# Varying a nanobody against the molybdopterin synthase catalytic subunit

Our starting design was a nanobody that sat with all three binding loops against the catalytic subunit of a bacterial molybdopterin synthase.

The target sequence: MDITKTIAQLKQEPGFAENVGMLLAHNGVVRGWSRGDGKPVSAVTVKVDHDKIEALRQEYEQKPGIFRVLIEACEGTLKPGDDLLFIIVAGALREDVKPVLAEVLDRVKDEAVTKSEAKLA

The starting nanobody: QVQLVESGGGLVQPGGSLRLSCAASGRNVHNLTINWVRQPPGKGLEWVSGIKGNGSIITYADSVEGRFTIIRDNDKKMVYLQMTSLKTEDTAVYYCARTGQLPNDLKYEGQGTQVTVSS

Co-folded model of the target and the binder:
């Protein structure tokens, strides 16, 4: 996903100007070290449940004050510095948008994405 | 696996009225943002109107605002387009679509319903 281009396209959607006061974007990136043990990581293999991603996108898009939710999870073998995940939430107020981004992010990681890390050496 | 099926089209005279129906089936259809789009003869898709699953946001194209009304009944899993003051320019195949995963992306799988406005 190109976040800048995607936001520009969202601003063209009917009803955007009337209903959106905030967009938040999450860009998950492969870190060069493991969260679990702190050791160097050479690659991450990611599997994505695309049906679950779409179901979560639809569910959170209907939350109060939310105009649009977009989710792209990157599948395959990724290296440090590569993108893992994109989430954009557009809505009326920060009180609407911040909790939704935080919650849908956790749900995606817990329910729709499986990661396997490969270590150096 | 959501299905959206359109009905209610027909031939009407300018100034007439029609009500289109969109029957939704599948899981969690109340979570869908539903849109009406249309394809005039020999032209591409044109967005007409949209309604959120909870009905909180309703939008219309400028060309139909004040003439068309989008209505949602989640108990019946139906979305309607009440069209009034029809013009020859409203002649098109009308589709019921859900928002897709990309900006401005609309997903529809039905055959559509033909509306013909002719004197």
């Amino acid at each position: 996903m190109d976040i800048t281009k995607t936001i520009a396209q969202l601003k063209q959607e009917p009803g955007f100007a009337e209903n959106v006061g905030m967009l938040l974007a999450h860009n998950g990136v492969v870190r060069g070290w493991s969260r679990g043990d702190g050791k160097p990581v050479s690659a991450v293999t990611v599997k994505v449940d695309h049906d679950k991603i779409e179901a979560l996108r639809q569910e959170y898009e209907q939350k109060p004050g939310i105009f649009r939710v977009l989710i792209e999870a990157c599948e395959g073998t990724l290296k440090p510095g590569d993108d893992l995940l994109f989430i954009i939430v557009a809505g009326a107020l920060r009180e609407d948008v911040k909790p939704v981004l935080a919650e849908v992010l956790d749900r995606v990681k817990d329910e729709a994405v499986t990661k396997s890390e490969a270590k150096l050496a | 696996q959501v299905q959206l099926v359109e009905s209610g089209g027909g031939l009407v005279q300018p100034g007439g009225s029609l009500r289109l129906s969109c029957a939704a089936s599948g899981r969690n259809v109340h979570n869908l943002t539903i849109n009406w789009v249309r394809q005039p003869p020999g032209k591409g898709l044109e967005w007409v109107s949209g309604i959120k699953g909870n009905g909180s946001i309703i939008t219309y194209a400028d060309s139909v605002e004040g003439r068309f009304t989008i209505i949602r009944d989640n108990d019946k899993k139906m979305v309607y387009l009440q069209m009034t003051s029809l013009k020859t320019e409203d002649t098109a195949v009308y589709y019921c679509a859900r928002t897709g995963q990309l900006p401005n992306d609309l997903k529809y799988e039905g055959q559509g319903t033909q509306v013909t406005v002719s004197s």

All structures and outcomes here came from computational predictions of the interface, with no affinity measured. Residues are numbered sequentially along each chain, without an antibody numbering scheme.

The first loop, CDR1, laid N31, L32 and T33 along the target helix bearing Q58 and Q62. From CDR2, K52 hydrogen-bonded to the target backbone, and I57 rested against target N19 and F67. CDR3 ran past target strand residue R68 and set P103 among target T6, Q9, L10 and L70, while framework residue W47 leaned on target P14.

Each step below introduced mutations into the parent sequence, meaning the best design up to that point, and was judged against it.

## T99H and Q101H

Two histidines in CDR3, T99H and Q101H, were expected to make little difference. Binder T99 had hydrogen-bonded to target R57 and E61, and Q101 to target E54. H99 lay against target R68 instead, and H101 only grazed the surface. Those bonds seemed dispensable or replaceable, and the parent sequence stayed.

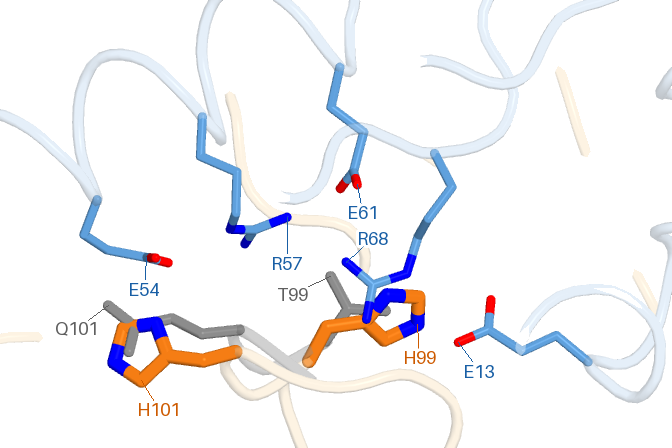
T99H and Q101H, with old side chains in gray, new ones in orange, and target E13, E54, R57, E61 and R68 in blue. The close-ups each come from a single predicted structure, whose polar contacts are dashed; the discussion ignores those that don't recur across predictions.

## I57V

Trimming a CDR2 side chain with I57V was expected to neither help nor hurt. Isoleucine had touched target N19 and F67, whereas valine found no lasting partner. Binder W47 gained contacts with target G15, E18 and N19, which perhaps compensated. I57 was retained.

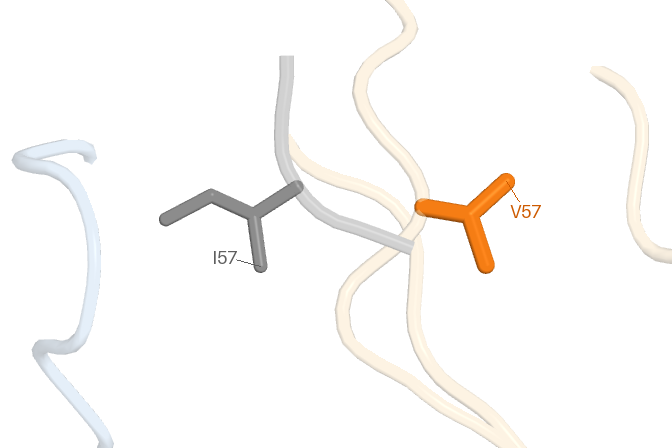
I57V, with the old binder laid onto the new pose and no target residue near enough to draw.

## K52L

K52L, also in CDR2, was expected to hurt badly. The lysine had hydrogen-bonded to the backbone of target E61, I66 and F67, where a helix gives way to a loop and strand. An ammonium group suits backbone carbonyls, and leucine's side chain has no hydrogen bond to offer them. That was the likely cause, although the variant could not be placed reliably. K52 stayed.

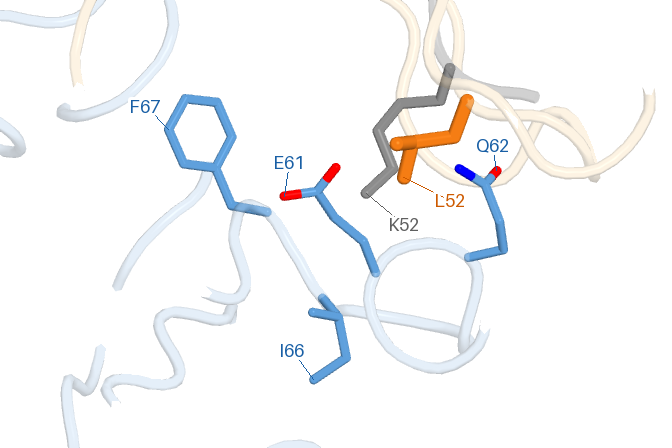
K52L with target E61, Q62, I66 and F67.

## N31Q and L102E

The pairing of N31Q in CDR1 with L102E in CDR3 was expected to be neutral. The longer glutamine kept its contacts with target Q58 and Q62 and also reached target E59. Binder position 102 bonded to target R68 through its own backbone, which glutamate managed just as leucine had. Neither mutation was carried forward.

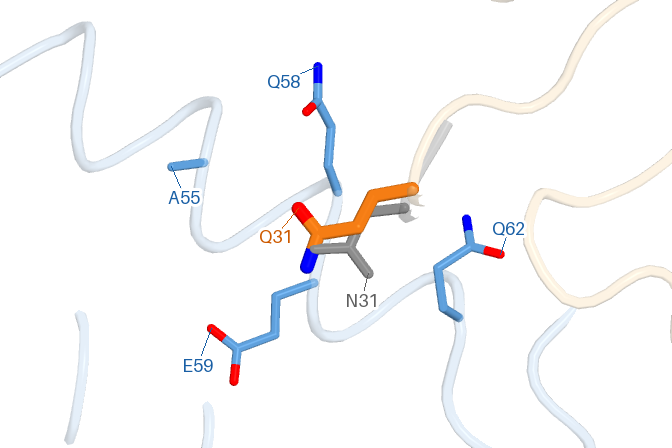
N31Q with target A55, Q58, E59 and Q62.

## N54Y

An aromatic ring in CDR2, from N54Y, was expected to help. Asparagine had hardly reached target Q62, but tyrosine packed against it, plausibly because a broad ring can cover a glutamine side chain. Binder K52 also gained packing with target F67, and the backbone of binder G100 bonded to target R57. This variant became the parent sequence.

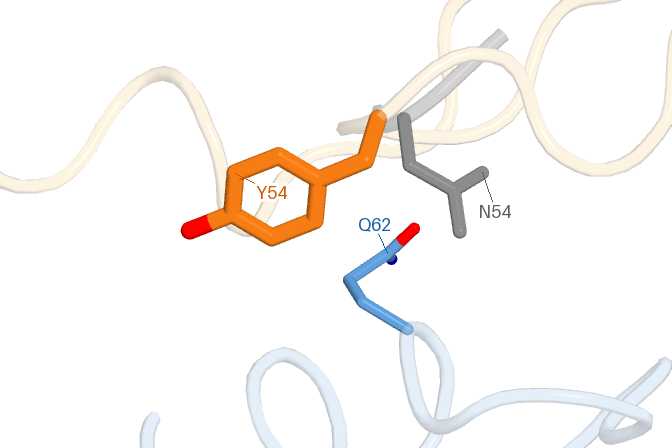
N54Y beside target Q62.

## L102W and N104L

Together, the CDR3 mutations L102W and N104L were expected to help. Tryptophan kept the backbone bond to target R68 and added packing against target E72. Leucine gave up asparagine's bond to the backbone of target Q9 but lay along target Q12 and E13, keeping its own backbone bond to E13.

Polar side chains have carbon stems that nonpolar groups can cover, and this may have outweighed the lost salt bridge between binder R98 and target E54. Neither mutation could be credited alone, and both entered the parent sequence.

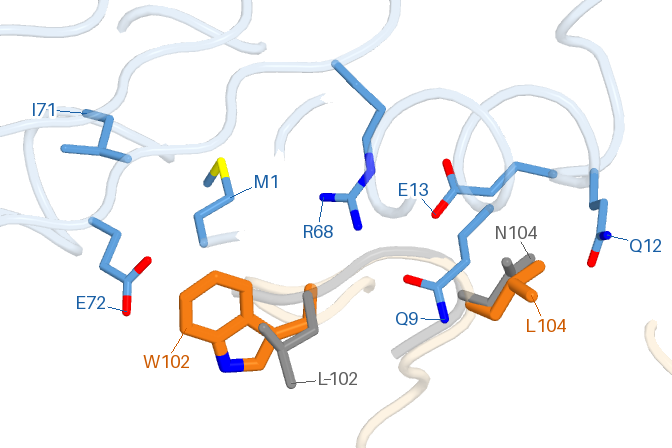
L102W and N104L with target M1, Q9, Q12, E13, R68, I71 and E72.

## I57N and G100E

Combining I57N in CDR2 with G100E in CDR3 was expected to hurt severely. No dependable pose emerged, so only the old contacts offered clues. Asparagine put a polar group where isoleucine had met target F67, and glutamate added bulk and charge where glycine's backbone had bonded to target R68. Either could have been responsible, and both were dropped.

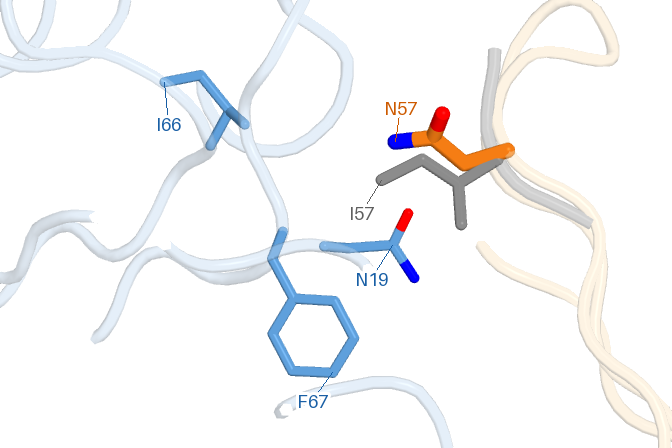
I57N, with the variant laid onto the earlier design's pose beside target N19, I66 and F67.

## W102D

W102D, in CDR3, was expected to hurt a great deal. The backbone bond to target R68 survived, but the packing against target E72 vanished. An acid near E72 might be unwelcome, yet glutamate had been tolerated in place of leucine in an earlier pair. Losing the large ring therefore seemed a better explanation than charge alone. Tryptophan remained.

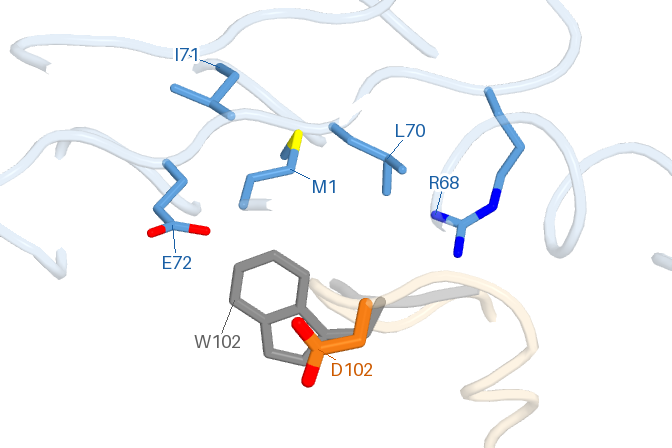
W102D with target M1, R68, L70, I71 and E72.

## N31H and P103I

This step joined N31H in CDR1 to P103I in CDR3 and was expected to hurt greatly. Histidine kept the backbone bond to target Q62 while moving from target Q58 to E59. Proline had nestled against target T6, Q9 and L70, whereas isoleucine merely brushed other residues. Binder K52 also lost its bonds to the backbone of target E61 and I66. The larger disturbance was at position 103, though this step could not separate the mutations. Neither was kept.

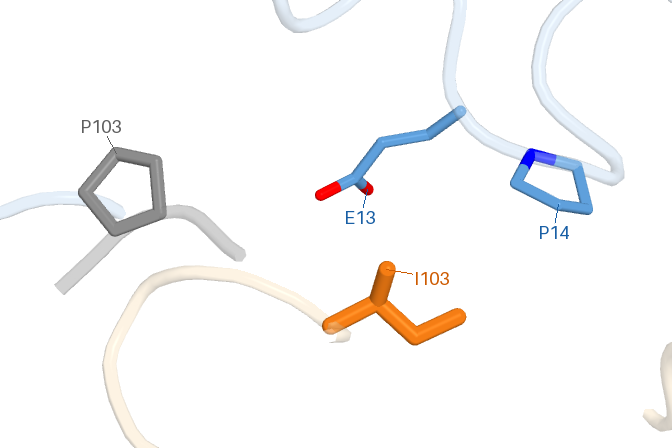
P103I near target E13 and P14, with the old binder laid onto the new pose.

## T33D

In CDR1, T33D was expected to hurt. Aspartate preserved threonine's hydrogen bond to target Q62 but brought a negative charge close to target E61. Repulsion probably contributed, and binder K52 also lost its bond to the backbone of target I66 and its packing with target F67. The parent sequence kept threonine.

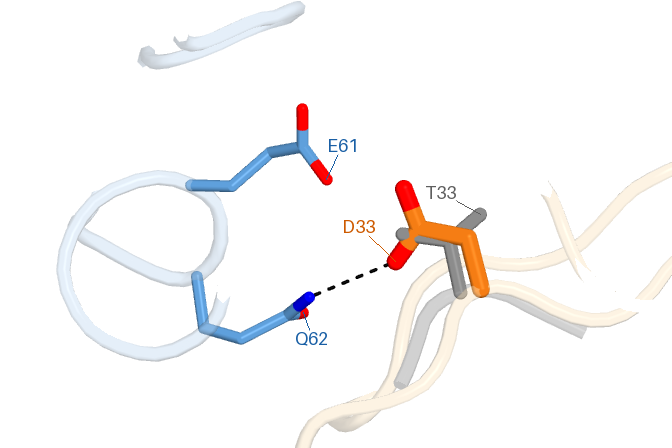
T33D beside target E61 and Q62.

## P103L

On its own, P103L was expected to hurt badly. Leucine left proline's site among target T6, Q9 and L70 and touched target P14 instead, while binder K52 again lost backbone partners. Both isoleucine and leucine had now left this site, suggesting that proline's compact ring and its restraint on the loop mattered more than hydrophobicity. Proline stayed.

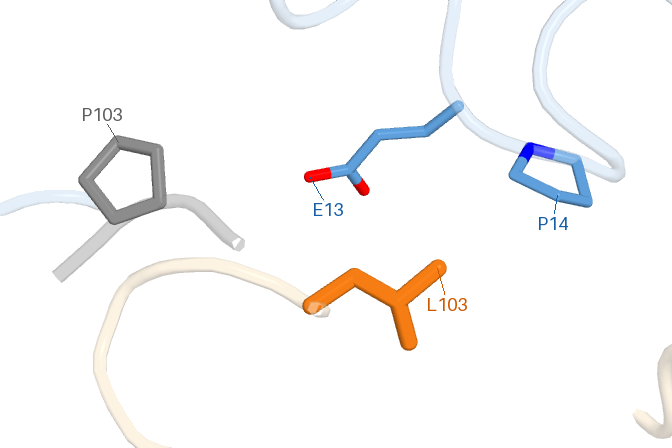
P103L near target E13 and P14, with the old binder superposed on the new pose.

## T99R

A positive charge in CDR3, from T99R, was expected to hurt severely. Like threonine, arginine lay against target R68, and it added a salt bridge to target E61 and a bond to the backbone of target F67. However, it brought like charge near R68, and binder K52 lost its hold on F67. Histidine had been tolerated here in an earlier pair, so repulsion and competition with K52 were plausible causes. The mutation was set aside.

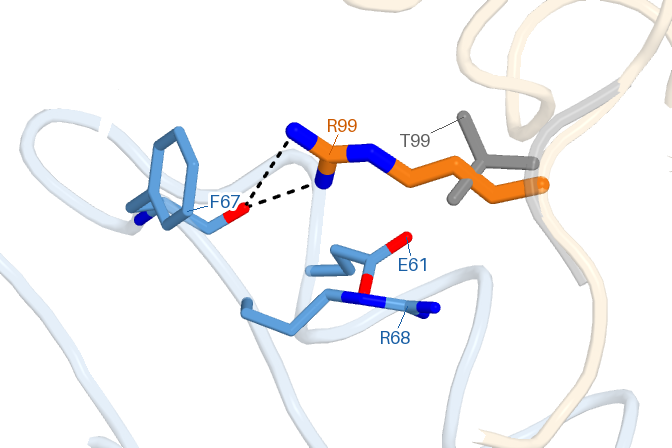
T99R with target E61, F67 and R68.

## L104E

Further along CDR3, L104E was expected to hurt greatly. Leucine had covered target Q12 and E13, but glutamate held no consistent contact, and even the backbone bond to E13 went. Uncharged asparagine and leucine had both kept that bond, so repulsion from the acidic E13 was a reasonable inference. Leucine was retained.

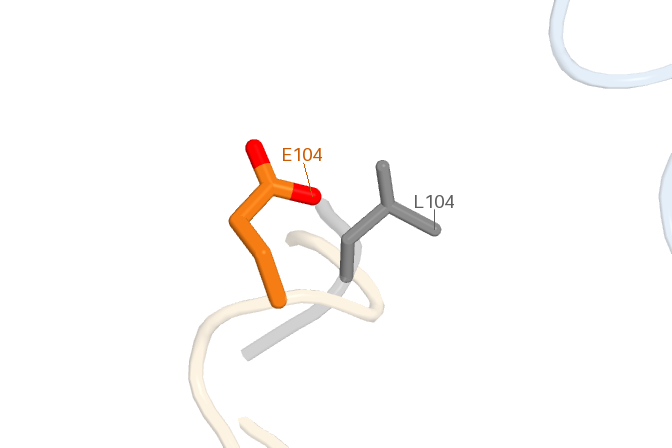
L104E, with the old binder laid onto the new pose and no target residue close enough to show.

## N31K and L32Y

Two neighboring CDR1 mutations, N31K and L32Y, were expected to hurt. Lysine kept the backbone bond to target Q62 but lost asparagine's packing against target Q58, while tyrosine touched Q58 as leucine had. These modest changes did not clearly explain the outcome or single out either mutation. The parent sequence stood.

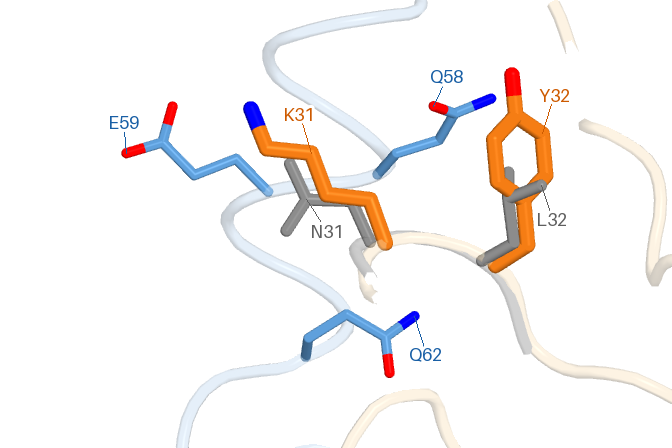
N31K and L32Y with target Q58, E59 and Q62.

## T59L

Just beyond CDR2, T59L was expected to help. Threonine had only skimmed target P14, G15 and N19, whereas leucine settled onto G15. Glycine leaves its backbone exposed, and a longer nonpolar side chain probably covered it better. The salt bridge from binder R98 to target E54 also returned. L59 joined the parent sequence.

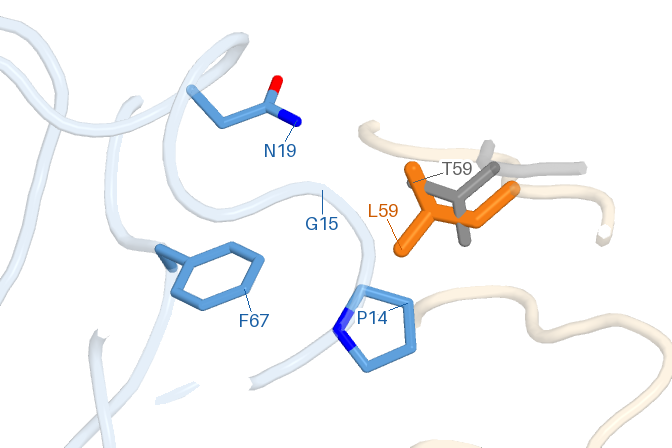
T59L with target P14, G15, N19 and F67.

## N31H

Made alone, N31H was expected to leave things about the same. Histidine reproduced asparagine's packing against target Q58 and E59 and its backbone bond to target Q62. Although the parent sequence had changed in between, this pointed to P103I as the main problem in the earlier pair. N31 stayed.

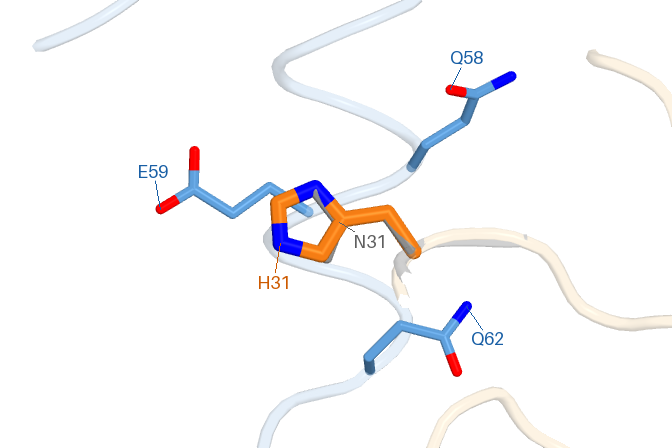
N31H beside target Q58, E59 and Q62.

## L59H

L59H, at the edge of CDR2, was expected to hurt a great deal. Histidine still touched target G15 and added target P14, so the contacts alone did not explain the drop. Perhaps its rigid, polar ring was costlier to bury against this loop than leucine. The mutation was not kept.

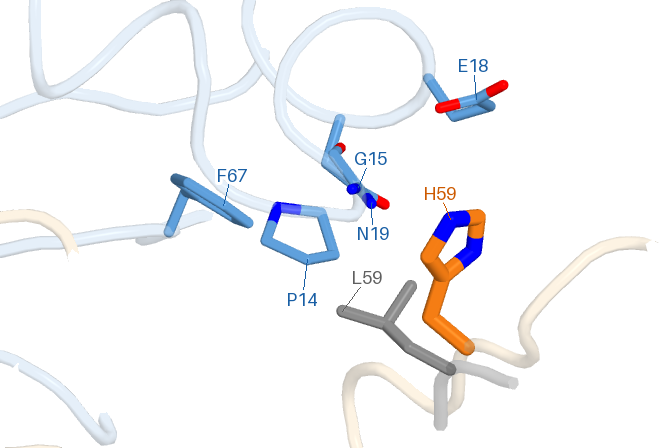
L59H with target P14, G15, E18, N19 and F67.

## N54Y, T59L, L102W and N104L together

The best design of the series carried these four mutations. Together they were expected to help greatly relative to the start, and the interface was predicted with confidence.

The final sequence: QVQLVESGGGLVQPGGSLRLSCAASGRNVHNLTINWVRQPPGKGLEWVSGIKGYGSIILYADSVEGRFTIIRDNDKKMVYLQMTSLKTEDTAVYYCARTGQWPLDLKYEGQGTQVTVSS

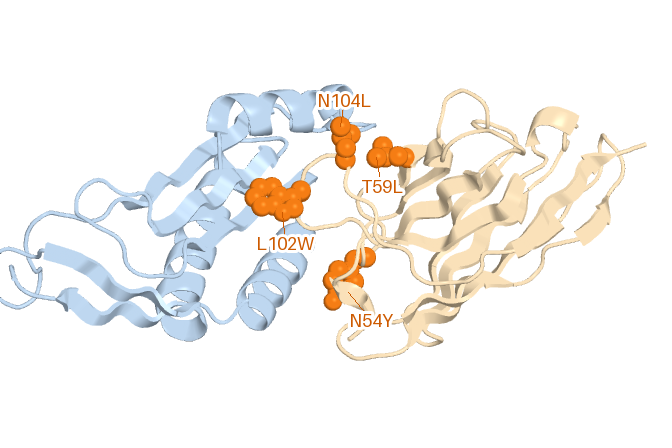
The whole final complex, with the target in pale blue, the binder in pale orange, and side chains that differ from the start as orange spheres.

## What this target wanted from a binder

The predictions favored two anchors on the binder: a lysine at 52 to bond with the backbone of target E61, I66 and F67, and a proline at 103 to fit among target T6, Q9, L10 and L70. Around them, the CDR3 backbone bonded to target R57, R68 and E13, and a small, neutral threonine at 33 bonded to target Q62.

They also favored aromatic and nonpolar cover for this largely polar surface: tyrosine at binder 54 against target Q62, leucine at binder 59 against target G15, and, as a pair, tryptophan at 102 against target M1 and E72 with leucine at 104 along target Q12 and E13. There was some latitude for glutamine or histidine at binder 31 and valine at binder 57.

The changes to avoid, by these predictions, were aliphatic replacements for either anchor, acids at binder 33 or 104 near the target's glutamates, aspartate in place of W102, arginine at 99 and histidine at 59. Those last two made additional contacts and still ranked far lower, so a new contact seemed worthwhile only when its chemistry suited its neighbors.